# Nanobody design against a bacterial DUF4242 domain-containing protein

Target, a DUF4242 domain-containing protein: MARIYQTRDMGMADIRAALVDHPGEADLCVRRVGSWGLADGDARWYICTNRQDAQVCVWFGSRGMAEVKICFVSDYTQAGWKTAHRLRGRFSR

Starting nanobody, numbered sequentially along the chain: QLQLVESGGGLVQAGGSMRLSCAASRNQLKGNMGWHRQAPGKQRELVAKIDLIFPEYADSVKGRFTISRDNTKNTVYLQMNSLKVEDTAVYYCAASSSGGGWAYWGQGTQVTVSS

A model of the two together, with the target as the first chain:
């Protein structure tokens, strides 16, 4: 279940990410969901407002500091990994 | 191409409240979204911005305005309370690009606060 907290402190991040504008630029396309029950796998995220509720803390910044490029999508059929990636399984642990 | 559409503006008496909405026309969500305003004869100024969860406000509106975001609908809101005549302006919704800066803008909605 991918329960994600955004951190503004890179030192506290489990994963460093960059947001990209287009799915073709991304390693992972993510559908954000409105409930915990829909937060399944790496590509469906529930954005937590409290750190205690989250499984994974993500810092968003430049591509040069990022381990992964994320594009947010609203279409479930676009959600998913676009490449083989070492972080597969890491958002949903 | 991303289009932003504001709604909710109008006339309100000083001390009153108003809620602005901004909807994006595309299904890709941008990292930062926010509200700017421009009063007649003044420079456009940032009012509030929000990334996924963290709001930031101009000093002139802290404690009176609240920005919020529906991450599933690509929509941001600005709740404006305790409105003052000096809040009268055209309010613009904006979104950042991945390269930074405010790359996408709505057409604006007029907010008029009468004494």
């Amino acid at each position: 279940m991918a329960r994600i907290y955004q951190t503004r402190d890179m030192g506290m991040a489990d994963i460093r990410a960059a947001l990209v504008d287009h799915p073709g630029e991304a390693d992972l396309c993510v559908r954000r969901v409105g409930s915990w029950g829909l937060a399944d796998g790496d590509a469906r995220w529930y954005i937590c407002t409290n750190r205690q509720d989250a499984q994974v803390c993500v810092w968003f910044g430049s591509r040069g500091m990022a381990e992964v490029k994320i594009c947010f999508v609203s279409d479930y059929t676009q959600a998913g990994w676009k490449t083989a990636h070492r972080l597969r399984g890491r958002f949903s642990r | 191409q991303l289009q932003l559409v504001e709604s909710g503006g109008g006339l309100v008496q000083a001390g009153g409240s108003m809620r602005l909405s901004c909807a994006a026309s595309r299904n890709q969500l941008k990292g930062n979204m926010g509200w700017h305003r421009q009063a007649p004869g003044k420079q456009r100024e940032l009012v509030a911005k929000i990334d996924l969860i963290f709001p930031e406000y101009a000093d002139s509106v802290k404690g009176r305005f609240t920005i919020s975001r529906d991450n599933t609908k690509n929509t941001v809101y600005l709740q404006m309370n305790s409105l003052k005549v000096e809040d009268t302006a055209v309010y613009y919704c904006a979104a950042s690009s991945s390269g930074g800066g405010w790359a996408y803008w709505g057409q604006g909605t007029q907010v008029t606060v009468s004494s």

All structures, and all judgments of how a mutation affects binding, are computed rather than measured.

## CDR3 and CDR1

Gly99Ala in the binder is expected to leave affinity for the target about the same. Neither residue makes a lasting target contact from this CDR3 position, and the starting design stays in place.

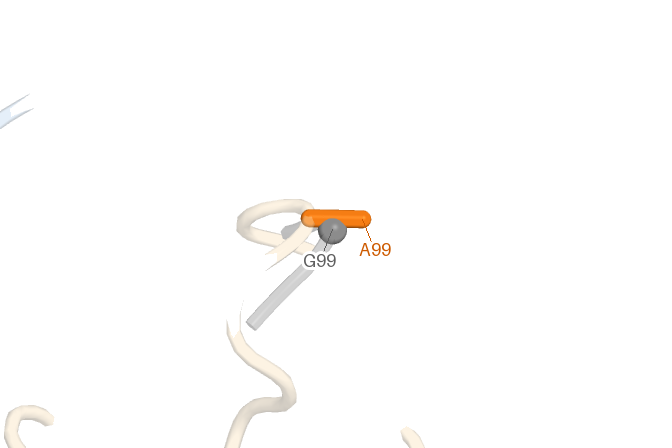
Gly99Ala, with no target residue near enough to draw; close-ups show old side chains in gray, new ones in orange and target residues in blue. Here and below, any dashes link polar atoms that lie close in one sampled model; the text counts only contacts that most of the models share.

Predicted binding strength for the Lys30Asn mutant is higher than for the starting design. In CDR1, the lysine forms a salt bridge with target Asp21. Asparagine instead hydrogen-bonds to the backbone of target Val20 and Phe72 and rests against Phe72. A short amide may suit this backbone better than a long, flexible cation. Lys30Asn is carried forward.

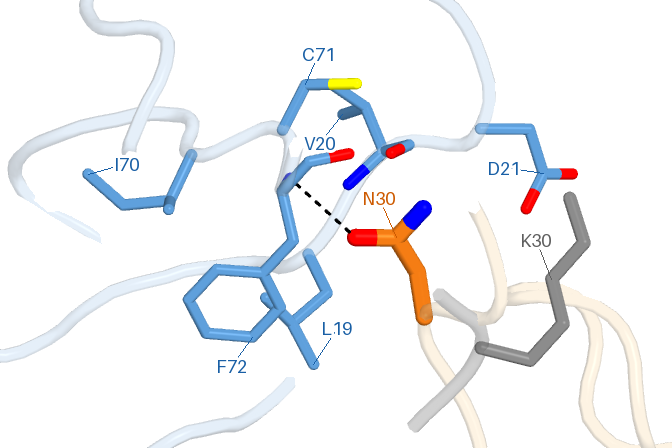
Lys30Asn beside target Val20, Asp21, Cys71 and Phe72.

## CDR2 and the target strand around Gln6

Leu52Phe is predicted to produce much weaker binding than the best design so far. The leucine lies against target Ile47, Phe60 and Phe72, with a backbone hydrogen bond to Gln6. The mutant cannot be placed reliably on the target, so crowding by the larger ring is only a possible explanation.

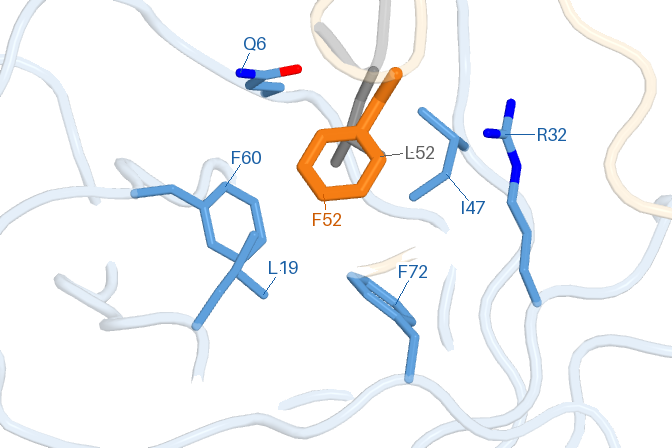
Leu52Phe with target Gln6, Ile47, Phe60 and Phe72.

Swapping in Ile53Leu is expected to make the nanobody a weaker binder. Both residues touch target Tyr5 and Gln6 and form a backbone hydrogen bond to Gln6, and leucine also reaches Ile47 and Thr49. These contacts do not explain the loss, though a beta-branched residue may better support an extended backbone.

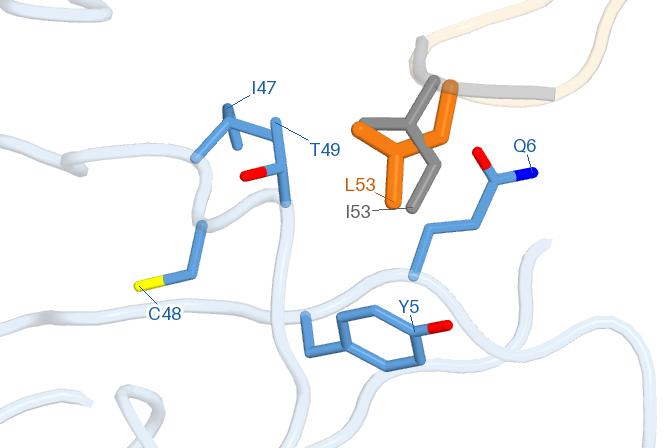
Ile53Leu near target Tyr5, Gln6, Ile47 and Thr49.

Asp51Asn is expected to lower affinity sharply. The aspartate hydrogen-bonds to target Gln6 and forms a salt bridge with Arg8, while the mutant has no dependable bound model. Asparagine plausibly gives up the charge pairing without offering anything in exchange.

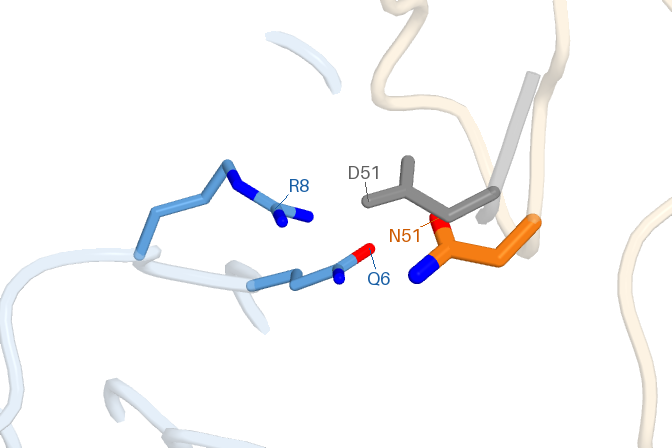
Asp51Asn beside target Gln6 and Arg8.

Modelled binding strength for Phe54Leu + Gly100Ser is lower than for the best design so far. Binder Phe54 lies against target Gln6 and Arg8, whereas Gly100 in CDR3 has no stable partner. The mutant's placement is uncertain, and the two effects cannot be separated.

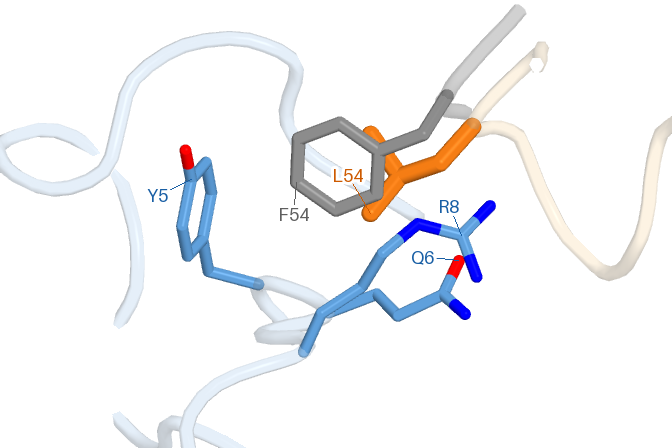
Phe54Leu with target Tyr5, Gln6 and Arg8.

What Asp51Phe + Phe54Leu produces, in prediction, is much tighter binding. The binder shifts, and position 51 trades its salt bridge with target Arg8 for contact with Leu19, Phe60 and Phe72. Binder Leu54 touches target Thr7 as well as Gln6 and Arg8, and both new residues form backbone hydrogen bonds to Gln6. In CDR1, Leu29 settles onto target Phe72, Val73 and Ser74.

Burying a ring in this hydrophobic patch could more than repay the lost charge pair, which asparagine presumably could not do. Neither mutation is tested alone, however, so the credit belongs to the pair, and both are carried forward.

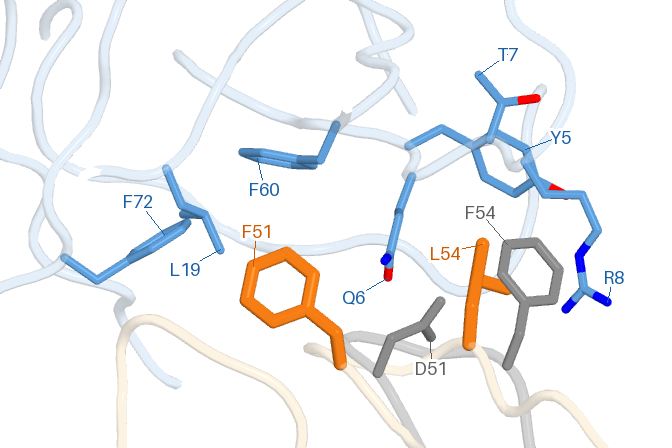
Asp51Phe + Phe54Leu with target Gln6, Thr7, Arg8, Leu19, Phe60 and Phe72.

## Binder position 29 and target Phe72

Swapping in Leu29Phe is expected to weaken this new design's binding. The ring only grazes target Arg32 and Phe72, where leucine covered Phe72, Val73 and Ser74. Binder Gln28 picks up the latter two, but binder Phe51 loses target Phe72, suggesting that the added bulk disturbs neighbouring packing.

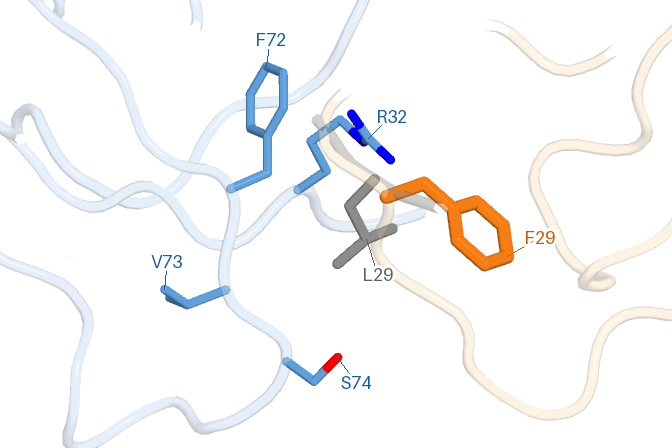
Leu29Phe beside target Arg32, Phe72, Val73 and Ser74.

Leu29Asp is expected to lower affinity. Aspartate still touches target Phe72 and gains a salt bridge with Arg32, but leaves Val73 and Ser74. Binder Arg69 also comes close to target Arg32, so repulsion and the cost of desolvating a carboxylate may outweigh the new pairing.

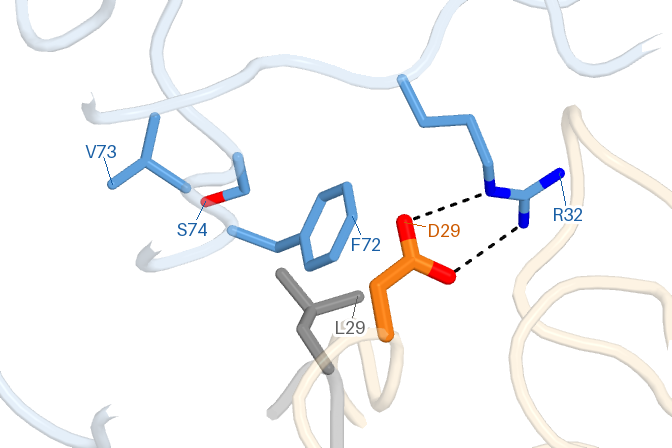
Leu29Asp beside target Arg32, Phe72, Val73 and Ser74.

Computed binding strength for Leu29Asp + Ile53Leu is far below that of the best design so far. Binder Asp29 again pairs with target Arg32, while position 53 keeps target Gln6 and Ile47 but loses Thr49. The drop exceeds that for Leu29Asp alone, consistent with Ile53Leu carrying its own cost.

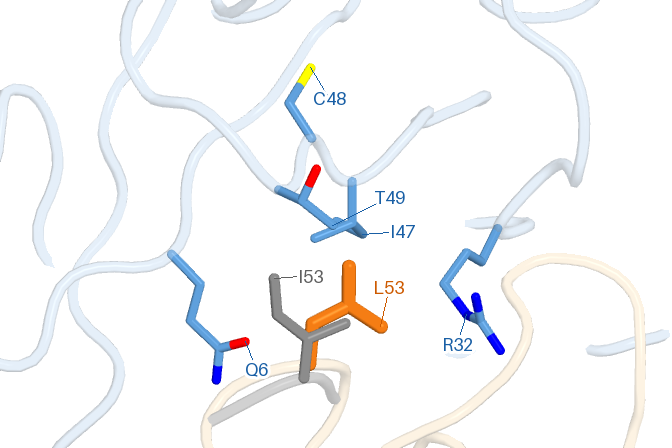
Ile53Leu in the double mutant, with target Gln6, Arg32, Ile47 and Thr49.

## CDR3, CDR1 and the target loop around Asp21

Gly31Tyr + Ser98Gln is predicted to produce much weaker binding. Binder Ser98 fits against target Leu19 and Val20 and hydrogen-bonds to Asp21 through both backbone and side chain, whereas glutamine only brushes the surface. Binder Gly31 lightly touches target Leu19, and tyrosine finds no lasting partner. The lost serine bonds are a plausible cause, but either mutation could contribute.

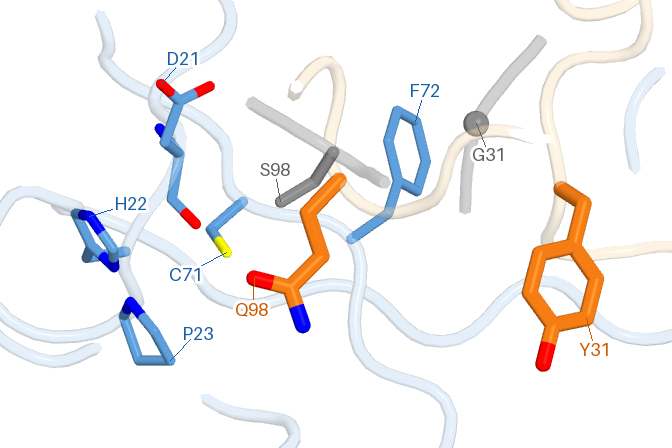
Gly31Tyr + Ser98Gln, with the old binder overlaid on the new pose, near target Asp21, Pro23, Cys71 and Phe72.

Swapping in Gly100Ser is expected to leave a weaker binder. Neither residue holds onto the target, so contacts offer no explanation. The loop may need glycine's backbone freedom.

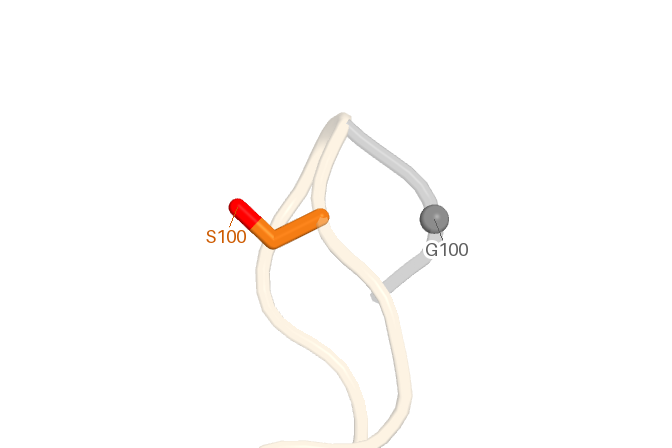
Gly100Ser, with no target residue near enough to draw.

Leu29Asp + Gly99Ala is expected to lower affinity. Binder Asp29 again exchanges target Val73 and Ser74 for Arg32, and the new alanine just skims target Asp21. Binder Phe51 loses target Phe72, and binder Leu54 its backbone bond to Gln6. The outcome resembles that of Leu29Asp alone, so alanine appears to offer no rescue.

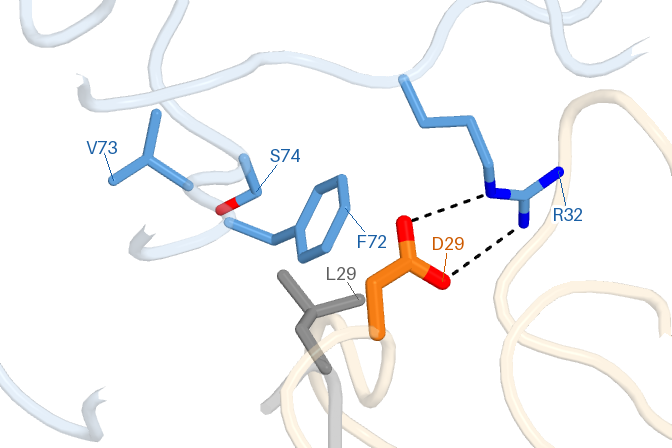
Leu29Asp in the double mutant, with target Arg32, Phe72, Val73 and Ser74.

Predicted binding strength for Ser98Tyr is far lower than for the best design so far. Tyrosine gives up the hydrogen bonds to target Asp21 and lies against Pro23, Cys71 and Val73. The binder shifts, and its Leu29 leaves target Phe72, Val73 and Ser74. This single mutation suggests that the site beside Asp21 suits a small polar side chain.

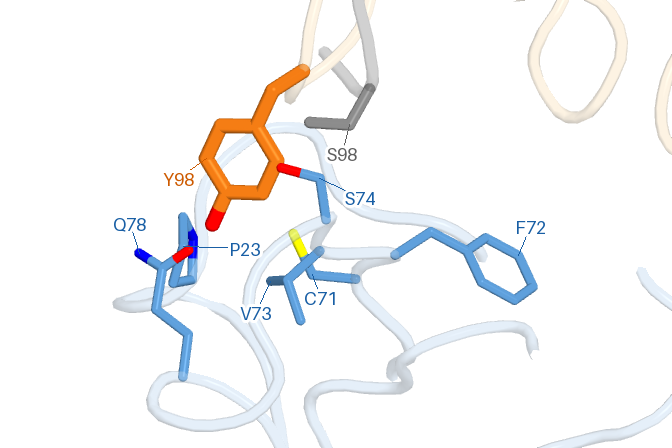
Ser98Tyr, with the old binder overlaid on the new pose, near target Pro23, Cys71, Phe72 and Val73.

## The flanks at target Arg8 and Arg32

What Pro55Thr produces is tighter predicted binding. Both residues make a backbone hydrogen bond to target Arg8, so the local contact does not explain the gain. Over in CDR1, Gln28 gains contact with target Arg31 and Arg32, including a hydrogen bond to the Arg32 backbone, while binder Leu29 releases target Phe72, Val73 and Ser74. Removing proline's constraint may let the binder seat differently. Pro55Thr is carried forward.

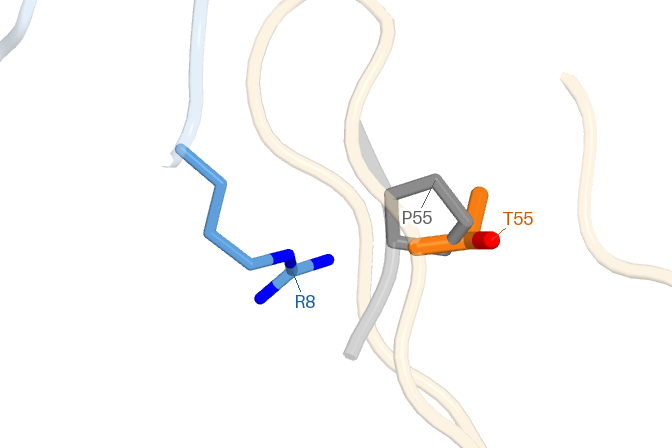
Pro55Thr beside target Arg8.

Swapping in Gln28Ile is expected to leave a weaker binder. Glutamine spans target Arg31, Arg32, Phe72, Val73 and Ser74, but isoleucine keeps no persistent contact, and its side chain cannot hydrogen-bond to the Arg32 backbone. Binder Leu29 returns to its earlier site, apparently without making up the difference.

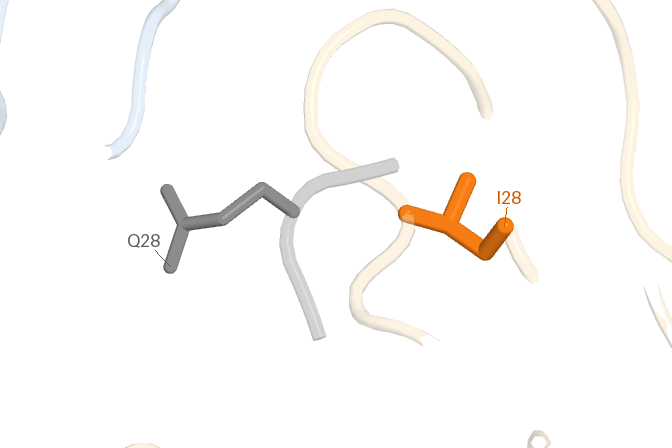
Gln28Ile, with the old binder overlaid on the new pose and no target residue near enough to draw.

## Polar contacts at target Asp21 and Phe72

Ser97Thr + Ser98Asn is expected to lower affinity greatly. Binder position 97 only grazes target Asp21 with either residue. Asn98 keeps its backbone bond to target Asp21 and adds a bond to the Leu19 backbone, but loses Val20 and the side-chain bond to Asp21. This fits a preference for serine at 98, although Ser97Thr may share the blame.

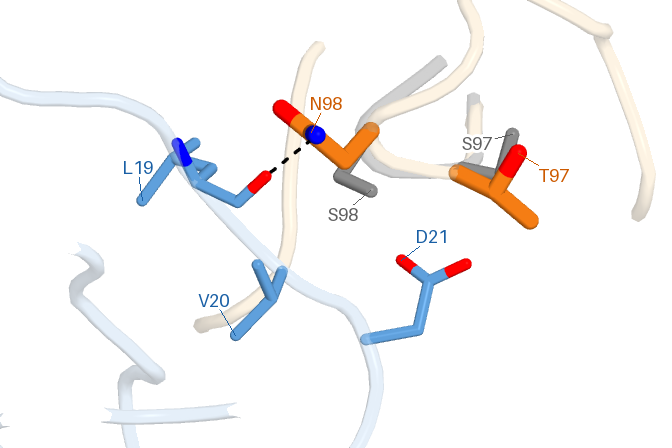
Ser97Thr + Ser98Asn with target Leu19, Val20 and Asp21.

Modelled binding strength for Asn30Ile is far lower than for the best design so far. Asparagine sits against target Cys71 and Phe72 and hydrogen-bonds to the Phe72 backbone, while isoleucine makes only glancing contact with Arg32. Binder Gln28 also loses target Arg31 and Arg32, suggesting that Asn30 helps position CDR1.

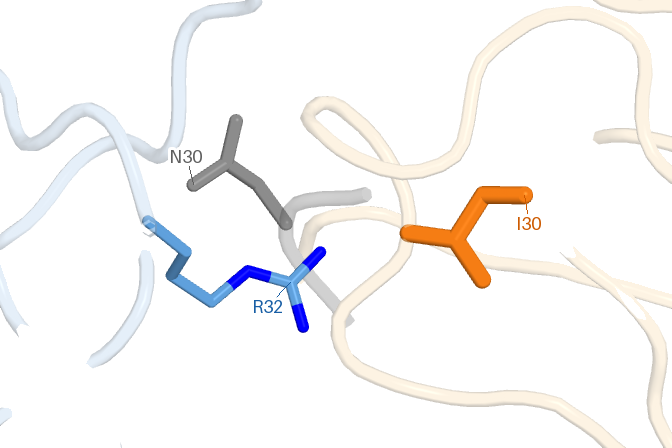
Asn30Ile, with the old binder overlaid on the new pose, beside target Arg32.

## The whole interface

The best design overall carries Lys30Asn + Asp51Phe + Phe54Leu + Pro55Thr. It is predicted to bind far better than the starting nanobody, and its interface is modelled with confidence.

Final sequence: QLQLVESGGGLVQAGGSMRLSCAASRNQLNGNMGWHRQAPGKQRELVAKIFLILTEYADSVKGRFTISRDNTKNTVYLQMNSLKVEDTAVYYCAASSSGGGWAYWGQGTQVTVSS

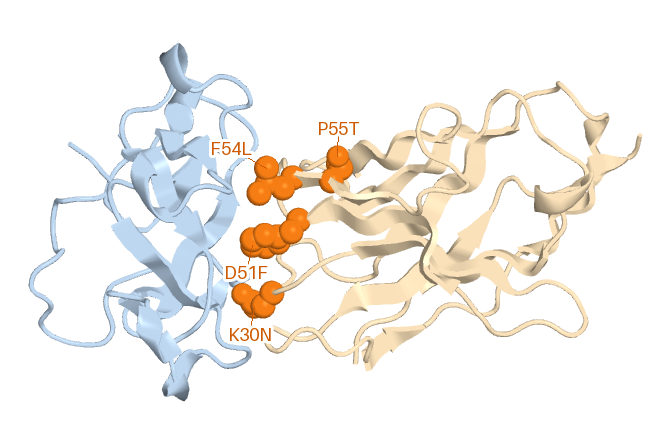
The final complex, with the target in pale blue, the binder in pale orange and the side chains of Lys30Asn + Asp51Phe + Phe54Leu + Pro55Thr as orange spheres.

The predictions favor a CDR2 whose backbone hydrogen-bonds to target Gln6 and Arg8 while its side chains cover the hydrophobic patch of Leu19, Ile47, Phe60 and Phe72. In the binder, that means aromatic Phe51 together with Leu54, leucine rather than phenylalanine at 52, beta-branched isoleucine at 53 and threonine rather than proline at 55.

Around this core, they favor neutral hydrogen-bonding side chains: binder Gln28 and Asn30 for the backbone of target Arg32 and Phe72, and small Ser98 for target Asp21. They argue against isoleucine in place of either amide, larger residues at binder position 98, and phenylalanine or aspartate at 29. Binder Gly100 is best kept even without a steady contact. Salt bridges alone are a poor guide here, since predicted binding improves in mutants that give up those to target Asp21 and Arg8 for other contacts, and falls in those that add one to Arg32.